The starting design was a 73-residue minibinder whose three helices lay against the strands, loops and a helical segment of translation initiation factor IF-1.

Target sequence: MSKEDSFEMEGTVADTLPNTMFRVELENGHVVTAHISGKMRKNYIRILTGDKVRVELTPYDLSKGRITYRAR

Starting binder sequence: SRAARRRRAIQPYMEEVIRVGLRISKGRSPSKAQWRRAMVLAAKRHPVGGRIVMRRLRRAKRRAAGLDDEDDD

Co-folded model of the target and the binder:
């Protein structure tokens, strides 16, 4: 989806899932299943339970998101 | 810019959608119908972002429907 269709929220990684997916609890309590961005994958960014992350969502499916940033 | 202004309008609208959806589902996973209701209710507080998002959702629905057999119609 284009950037114009998306919005970002911060959250904490609650669990790791198969196929490089993660369960993320957003700051408002909403829980999504997220993939890491291609850029983060190319840079070998590891995501662990407890990491604070920024997640990109779209209004087309609010159960899924894309992790675009990891804070330490 | 126009894209930056739209993103600024969309962000608070979608945050309100999620807040309302979690409220009407009592903190559980909202159903598709509950999300749709939340989108309508949130547009009352955030009409600019609501119009942008609803217009885009309608466009996406038309494209998905057209992928099946819209050319025949």
């Amino acid at each position: 989806m284009s950037k114009e269709d998306s919005f970002e929220m911060e959250g904490t990684v609650a669990d790791t899932l198969p196929n490089t997916m993660f369960r993320v609890e957003l700051e408002n309590g909403h829980v999504v299943t997220a993939h890491i961005s291609g850029k983060m994958r190319k840079n070998y960014i590891r995501i662990l339970t407890g990491d604070k992350v920024r997640v990109e969502l779209t209004p087309y499916d609010l159960s899924k998101g894309r992790i675009t940033y990891r804070a330490r | 810019s126009r894209a930056a202004r739209r993103r600024r309008a969309i962000q608070p609208y979608m945050e309100e959608v999620i807040r309302v959806g979690l409220r009407i589902s009592k903190g559980r996973s909202p159903s598709k119908a509950q999300w749709r209701r939340a989108m309508v209710l949130a547009a009352k507080r955030h009409p600019v972002g609501g119009r942008i998002v609803m217009r885009r959702l309608r466009r996406a629905k038309r494209r998905a429907a057209g992928l099946d057999d819209e050319d025949d119609d």

The middle of the interface was largely nonpolar. Binder M14, I18 and L22 in helix 1, with W35 and M39 in helix 2, covered a patch formed by target F7, H30, P59 and L62. In helix 3, V53, L57 and A60 rested on the target loop carrying P59 and Y60. Binder R6 and R56 paired with the acidic segment at target E4 and D5, Q11 hydrogen-bonded to the backbone of target E8, and E15 sat near the like charge of target E27. Every structure and binding outcome described here came from computation rather than experiment.

The first substitutions, A3R, Q11R and W35N, were together flagged for a possible large loss of predicted affinity against the starting baseline. The binder could no longer be placed reliably, so its new contacts were unknown. Trading the broad indole that had covered target H30 and L62 for a small polar amide was a plausible cause, although the backbone hydrogen bond made by binder Q11 was also at stake.

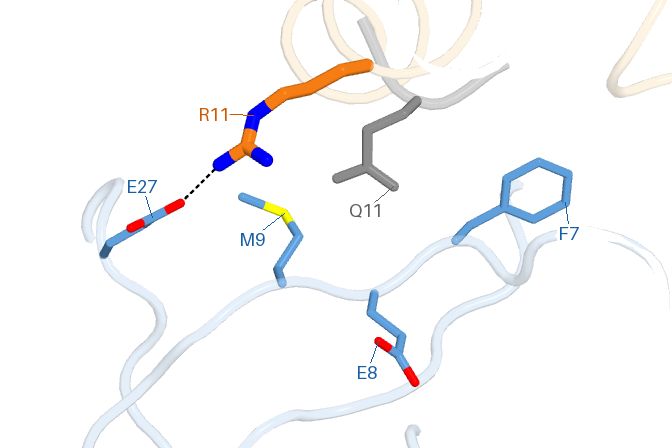
Q11R beside target F7, E8, M9 and E27, with the old side chain gray, the new one orange and target residues blue. Only one of the repeated predictions is pictured each time, with dashes for its possible hydrogen bonds; a bond that most other predictions lack is treated as absent in the text.

After M39F, the binder showed a predicted gain in affinity over the baseline. Methionine at this helix 2 position had touched only target P59, whereas phenylalanine reached L62 as well. The flat, rigid ring probably covered this nonpolar loop surface more completely. This design became the baseline.

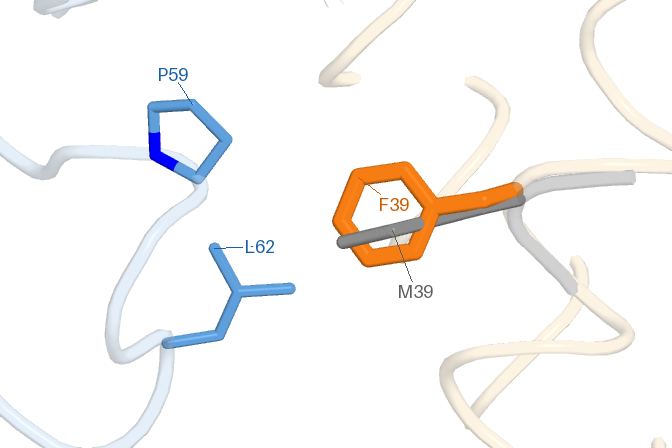
M39F with target P59 and L62.

The computed outcome for Q11K, W35S, F39N and A60I was a large loss, and the baseline stood. No dependable binding geometry emerged. Both aromatic residues that helix 2 presented to target H30, P59 and L62 had become small and polar, which likely weakened the hydrophobic center, though the substitutions could not be judged separately.

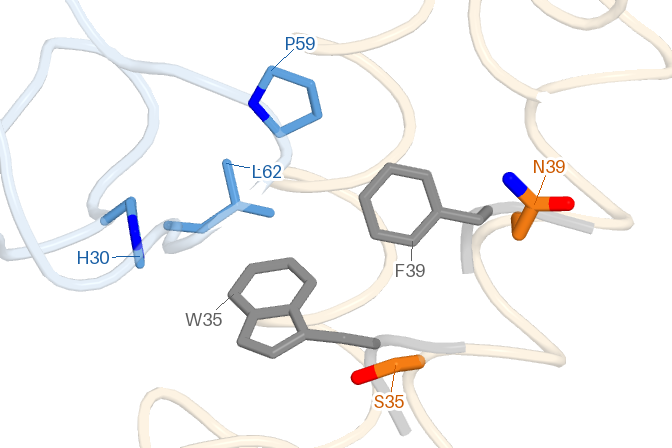
W35S and F39N, laid onto the earlier design's pose, with target H30, P59 and L62.

A design combining V40Y, M54L and D71P registered a possible gain in predicted affinity. These positions, in helix 2, helix 3 and the tail respectively, made no lasting contact with the target before or after, so the contacts did not explain the result. All three substitutions were carried forward.

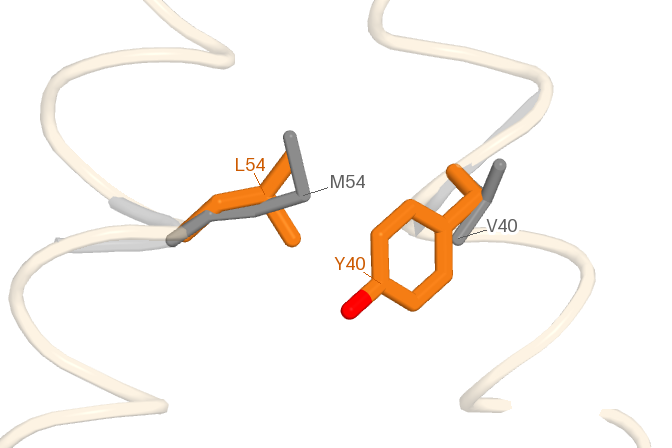
V40Y and M54L, with no target residue near enough to be drawn.

With R6K, E15R, S29P and F39M, the binder was expected to lose affinity relative to the baseline. Binder R15 formed a salt bridge with target E27, and Q11 settled against target E8, but the return to methionine gave up target L62. Neither binder position 6, by now disengaged, nor loop position 29 held the target. Losing the ring may have outweighed the new charge pair, and the design was set aside.

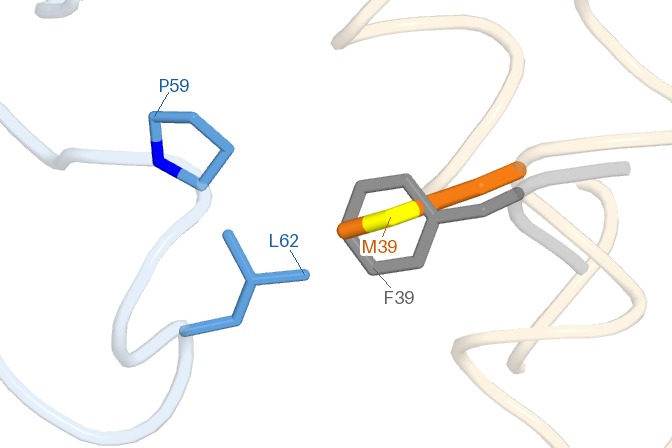
F39M with target P59 and L62.

For I10E alone, the modelled result was a loss. Isoleucine in helix 1 had only grazed target F7, and glutamate found no regular partner. Even marginal nonpolar cover may have been useful here, or an added negative charge may have been unwelcome near target D5. Isoleucine was retained.

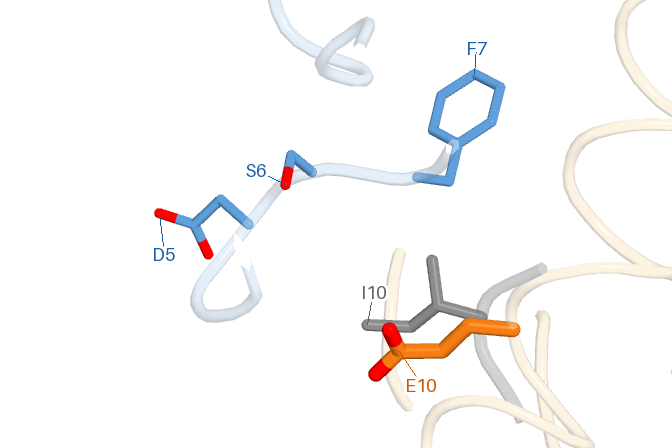
I10E with target D5, S6 and F7.

F39V, R56Y and L57I drew a flag for a possible steep fall in predicted affinity and were dropped. The binder's placement became uncertain. Valine had less reach than the ring that had spanned target P59 and L62, tyrosine lacked the charge that had paired with target D5, and isoleucine altered the shape offered to target P59 and Y60. Any of these could have contributed.

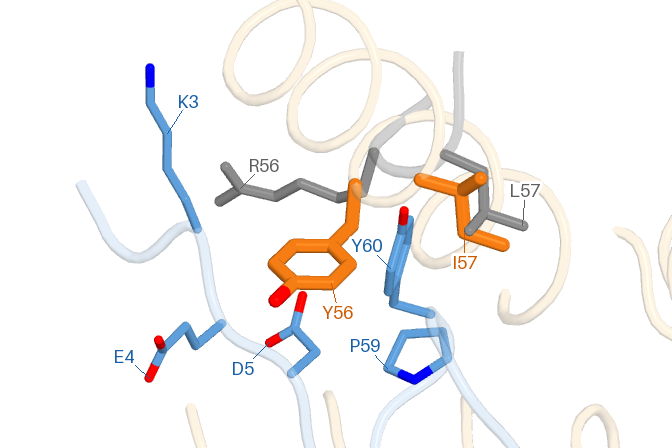
R56Y and L57I with target K3, E4, D5, P59 and Y60.

After I18S, F39V and L57F, computed affinity fell far below that of the baseline, which stayed in place. Again there was no trustworthy model of the complex. Binder I18 had lain against target F7 and H30, so serine there and valine at position 39 probably thinned the nonpolar faces of two helices at once, while position 57 had to accommodate more bulk.

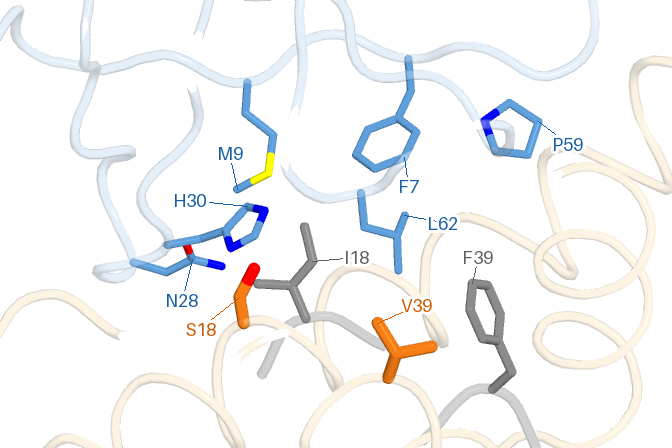
I18S and F39V with target F7, M9, N28, H30, P59 and L62.

The predicted outcome for E15R, R19D, S29P and Q34D was a gain. In helix 1, R15 lay along target E27 and formed a salt bridge with it, while D19, a turn away, hydrogen-bonded to target N28. Neither predecessor had held a steady contact, and binder positions 29 and 34 remained unengaged. The new polar pairs were the likeliest explanation, though no substitution was isolated. All four entered the baseline, including E15R and S29P, which had earlier been discarded in different company.

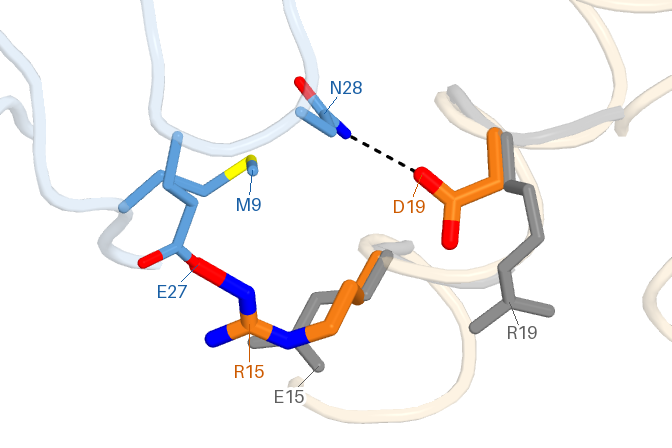
E15R and R19D with target M9, E27 and N28.

R15D was marked as a possible loss of modelled affinity. Aspartate gave up the salt bridge to target E27 and merely brushed target M9, and the hydrogen bond from binder D19 to target N28 disappeared too. This suggested that a long, positive side chain both complemented the target's glutamate and steadied the neighboring pair. Arginine stayed.

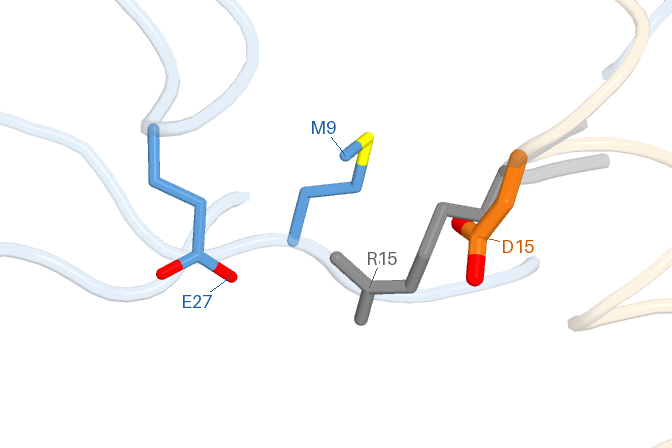
R15D with target M9 and E27.

Following D68P, the binder was predicted to gain affinity over the baseline. Neither aspartate nor proline at this tail position engaged the target consistently. Proline restricts the backbone and here removed a negative charge, but the contacts offered no reason for the improvement. The substitution was kept.

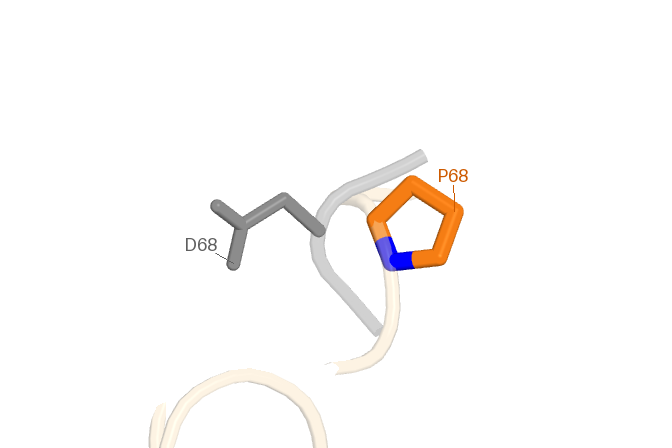
D68P, with no target residue within drawing range.

For D19S, L22G and R56E, the computed outcome was a large loss. Serine scarcely reached target N28, glycine abandoned the leucine's packing against target N28 and H30, and glutamate put a like charge beside target D5. Binder R56 had paired with that aspartate and hydrogen-bonded to the backbone of target E4. A salt bridge from binder R6 to target D5, and new contacts of R15 and I18 with target M9, apparently could not compensate. The baseline was unchanged.

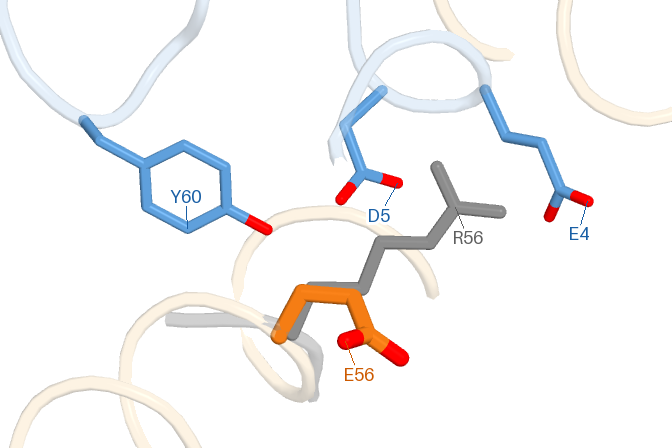
R56E with target E4, D5 and Y60.

R15M, L22Y and A60G were flagged for a possible large drop in predicted affinity and were not adopted. Methionine lay against target M9 instead of pairing with E27, tyrosine hydrogen-bonded to target H30 but left N28, and glycine lost target Y60. The hydrogen bonds from binder D19 and R56 also vanished. Fresh packing by binder I10, I18 and R56 seemed a poor exchange for these specific interactions.

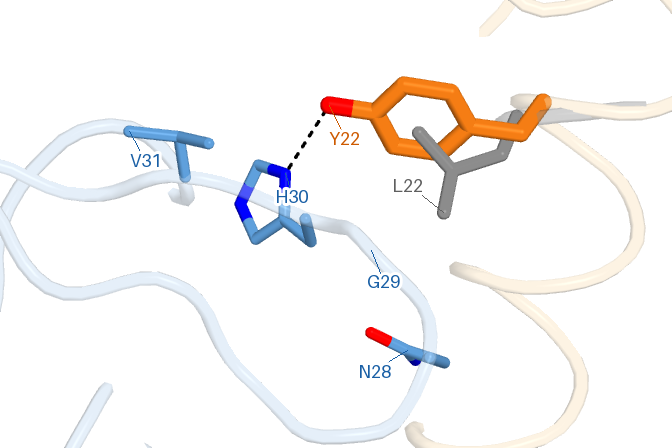
L22Y with target N28, G29, H30 and V31.

With Q11M, I18L, F39L and L57K, expected affinity was far lower, and the baseline held. Methionine touched target F7 but forfeited the hydrogen bond to E8, while binder L18 shifted from target F7 toward M9 and L62. Binder L39 hardly reached target P59, and K57 kept target Y60 but not P59. Poorer coverage of that proline was one plausible cost among several.

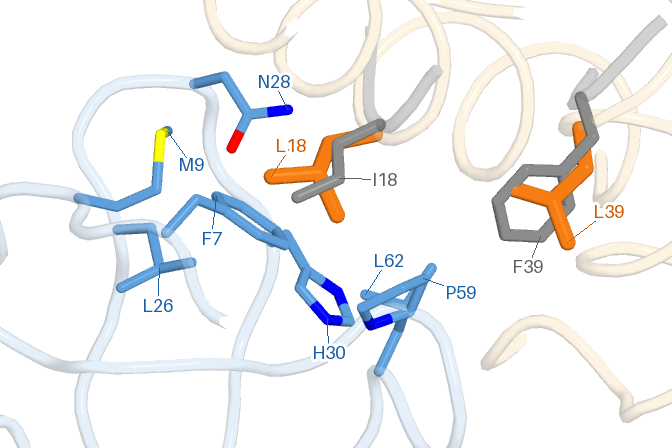
I18L and F39L with target F7, M9, L26, N28, H30, P59 and L62.

The modelled result for R6W, Q11N and R15F was a large loss, and none was kept. Binder position 6 stayed uninvolved. Asparagine, a methylene shorter than glutamine, missed the hydrogen bond to the backbone of target E8. Phenylalanine spread over target M9, E27 and N28 without a salt bridge, and binder L22 slipped off N28. Reach and charge appeared to matter more than bulk at this edge.

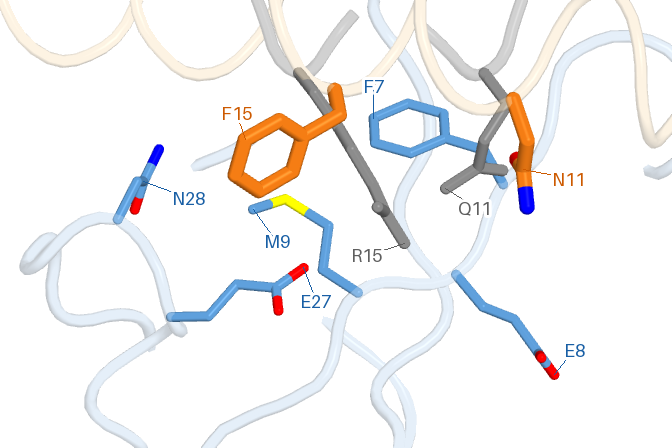
R15F and Q11N with target F7, E8, M9, E27 and N28.

On its own, L57F signaled a possible loss of predicted affinity. The ring touched target P59 and Y60, as leucine had, but binder A60 lost its contact with Y60, while R15 picked up target M9. The larger side chain may have propped helix 3 away from the loop. Leucine was retained.

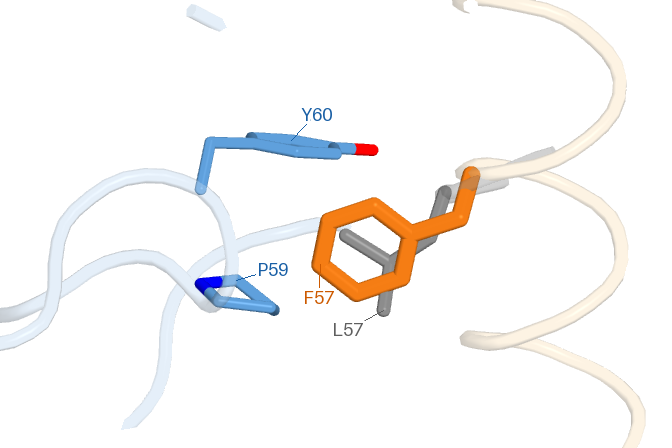
L57F with target P59 and Y60.

The best design overall was the baseline established by D68P, which also carried E15R, R19D, S29P, Q34D, M39F, V40Y, M54L and D71P. It was predicted to bind far better than the start, with a confidently modelled interface.

Final binder sequence: SRAARRRRAIQPYMREVIDVGLRISKGRPPSKADWRRAFYLAAKRHPVGGRIVLRRLRRAKRRAAGLPDEPDD

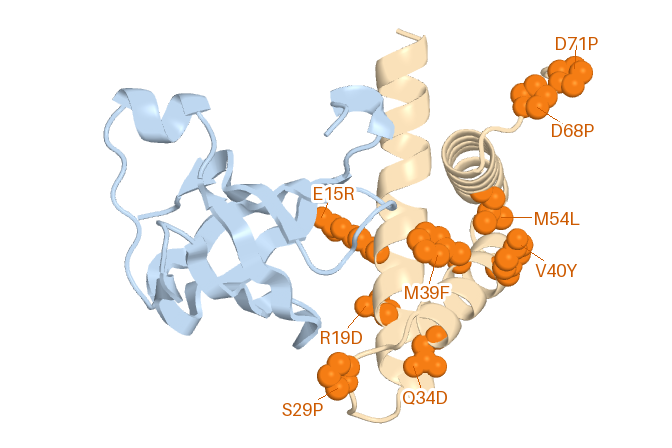
The final complex, with the target pale blue, the binder pale orange and side chains that differ from the start as orange spheres.

The predictions favored a closely fitted nonpolar center, with binder M14, I18, L22, W35 and F39 over target F7, H30, P59 and L62. Position 39 did best with an aromatic ring. Along target P59 and Y60, the binder kept aliphatic V53, L57 and A60, and leucine outperformed phenylalanine at 57.

Around that center, the favored polar residues each had a partner: binder Q11 with the backbone of target E8, R15 with target E27, D19 with target N28, and R56 with target D5 and the backbone of E4. The predictions argued against acidic residues at binder positions 10 and 15. Less directly, through combined substitutions, they also disfavored an acid at 56, smaller or polar residues in the center, and trading the hydrogen bonds and salt bridges of the rim for nonpolar bulk.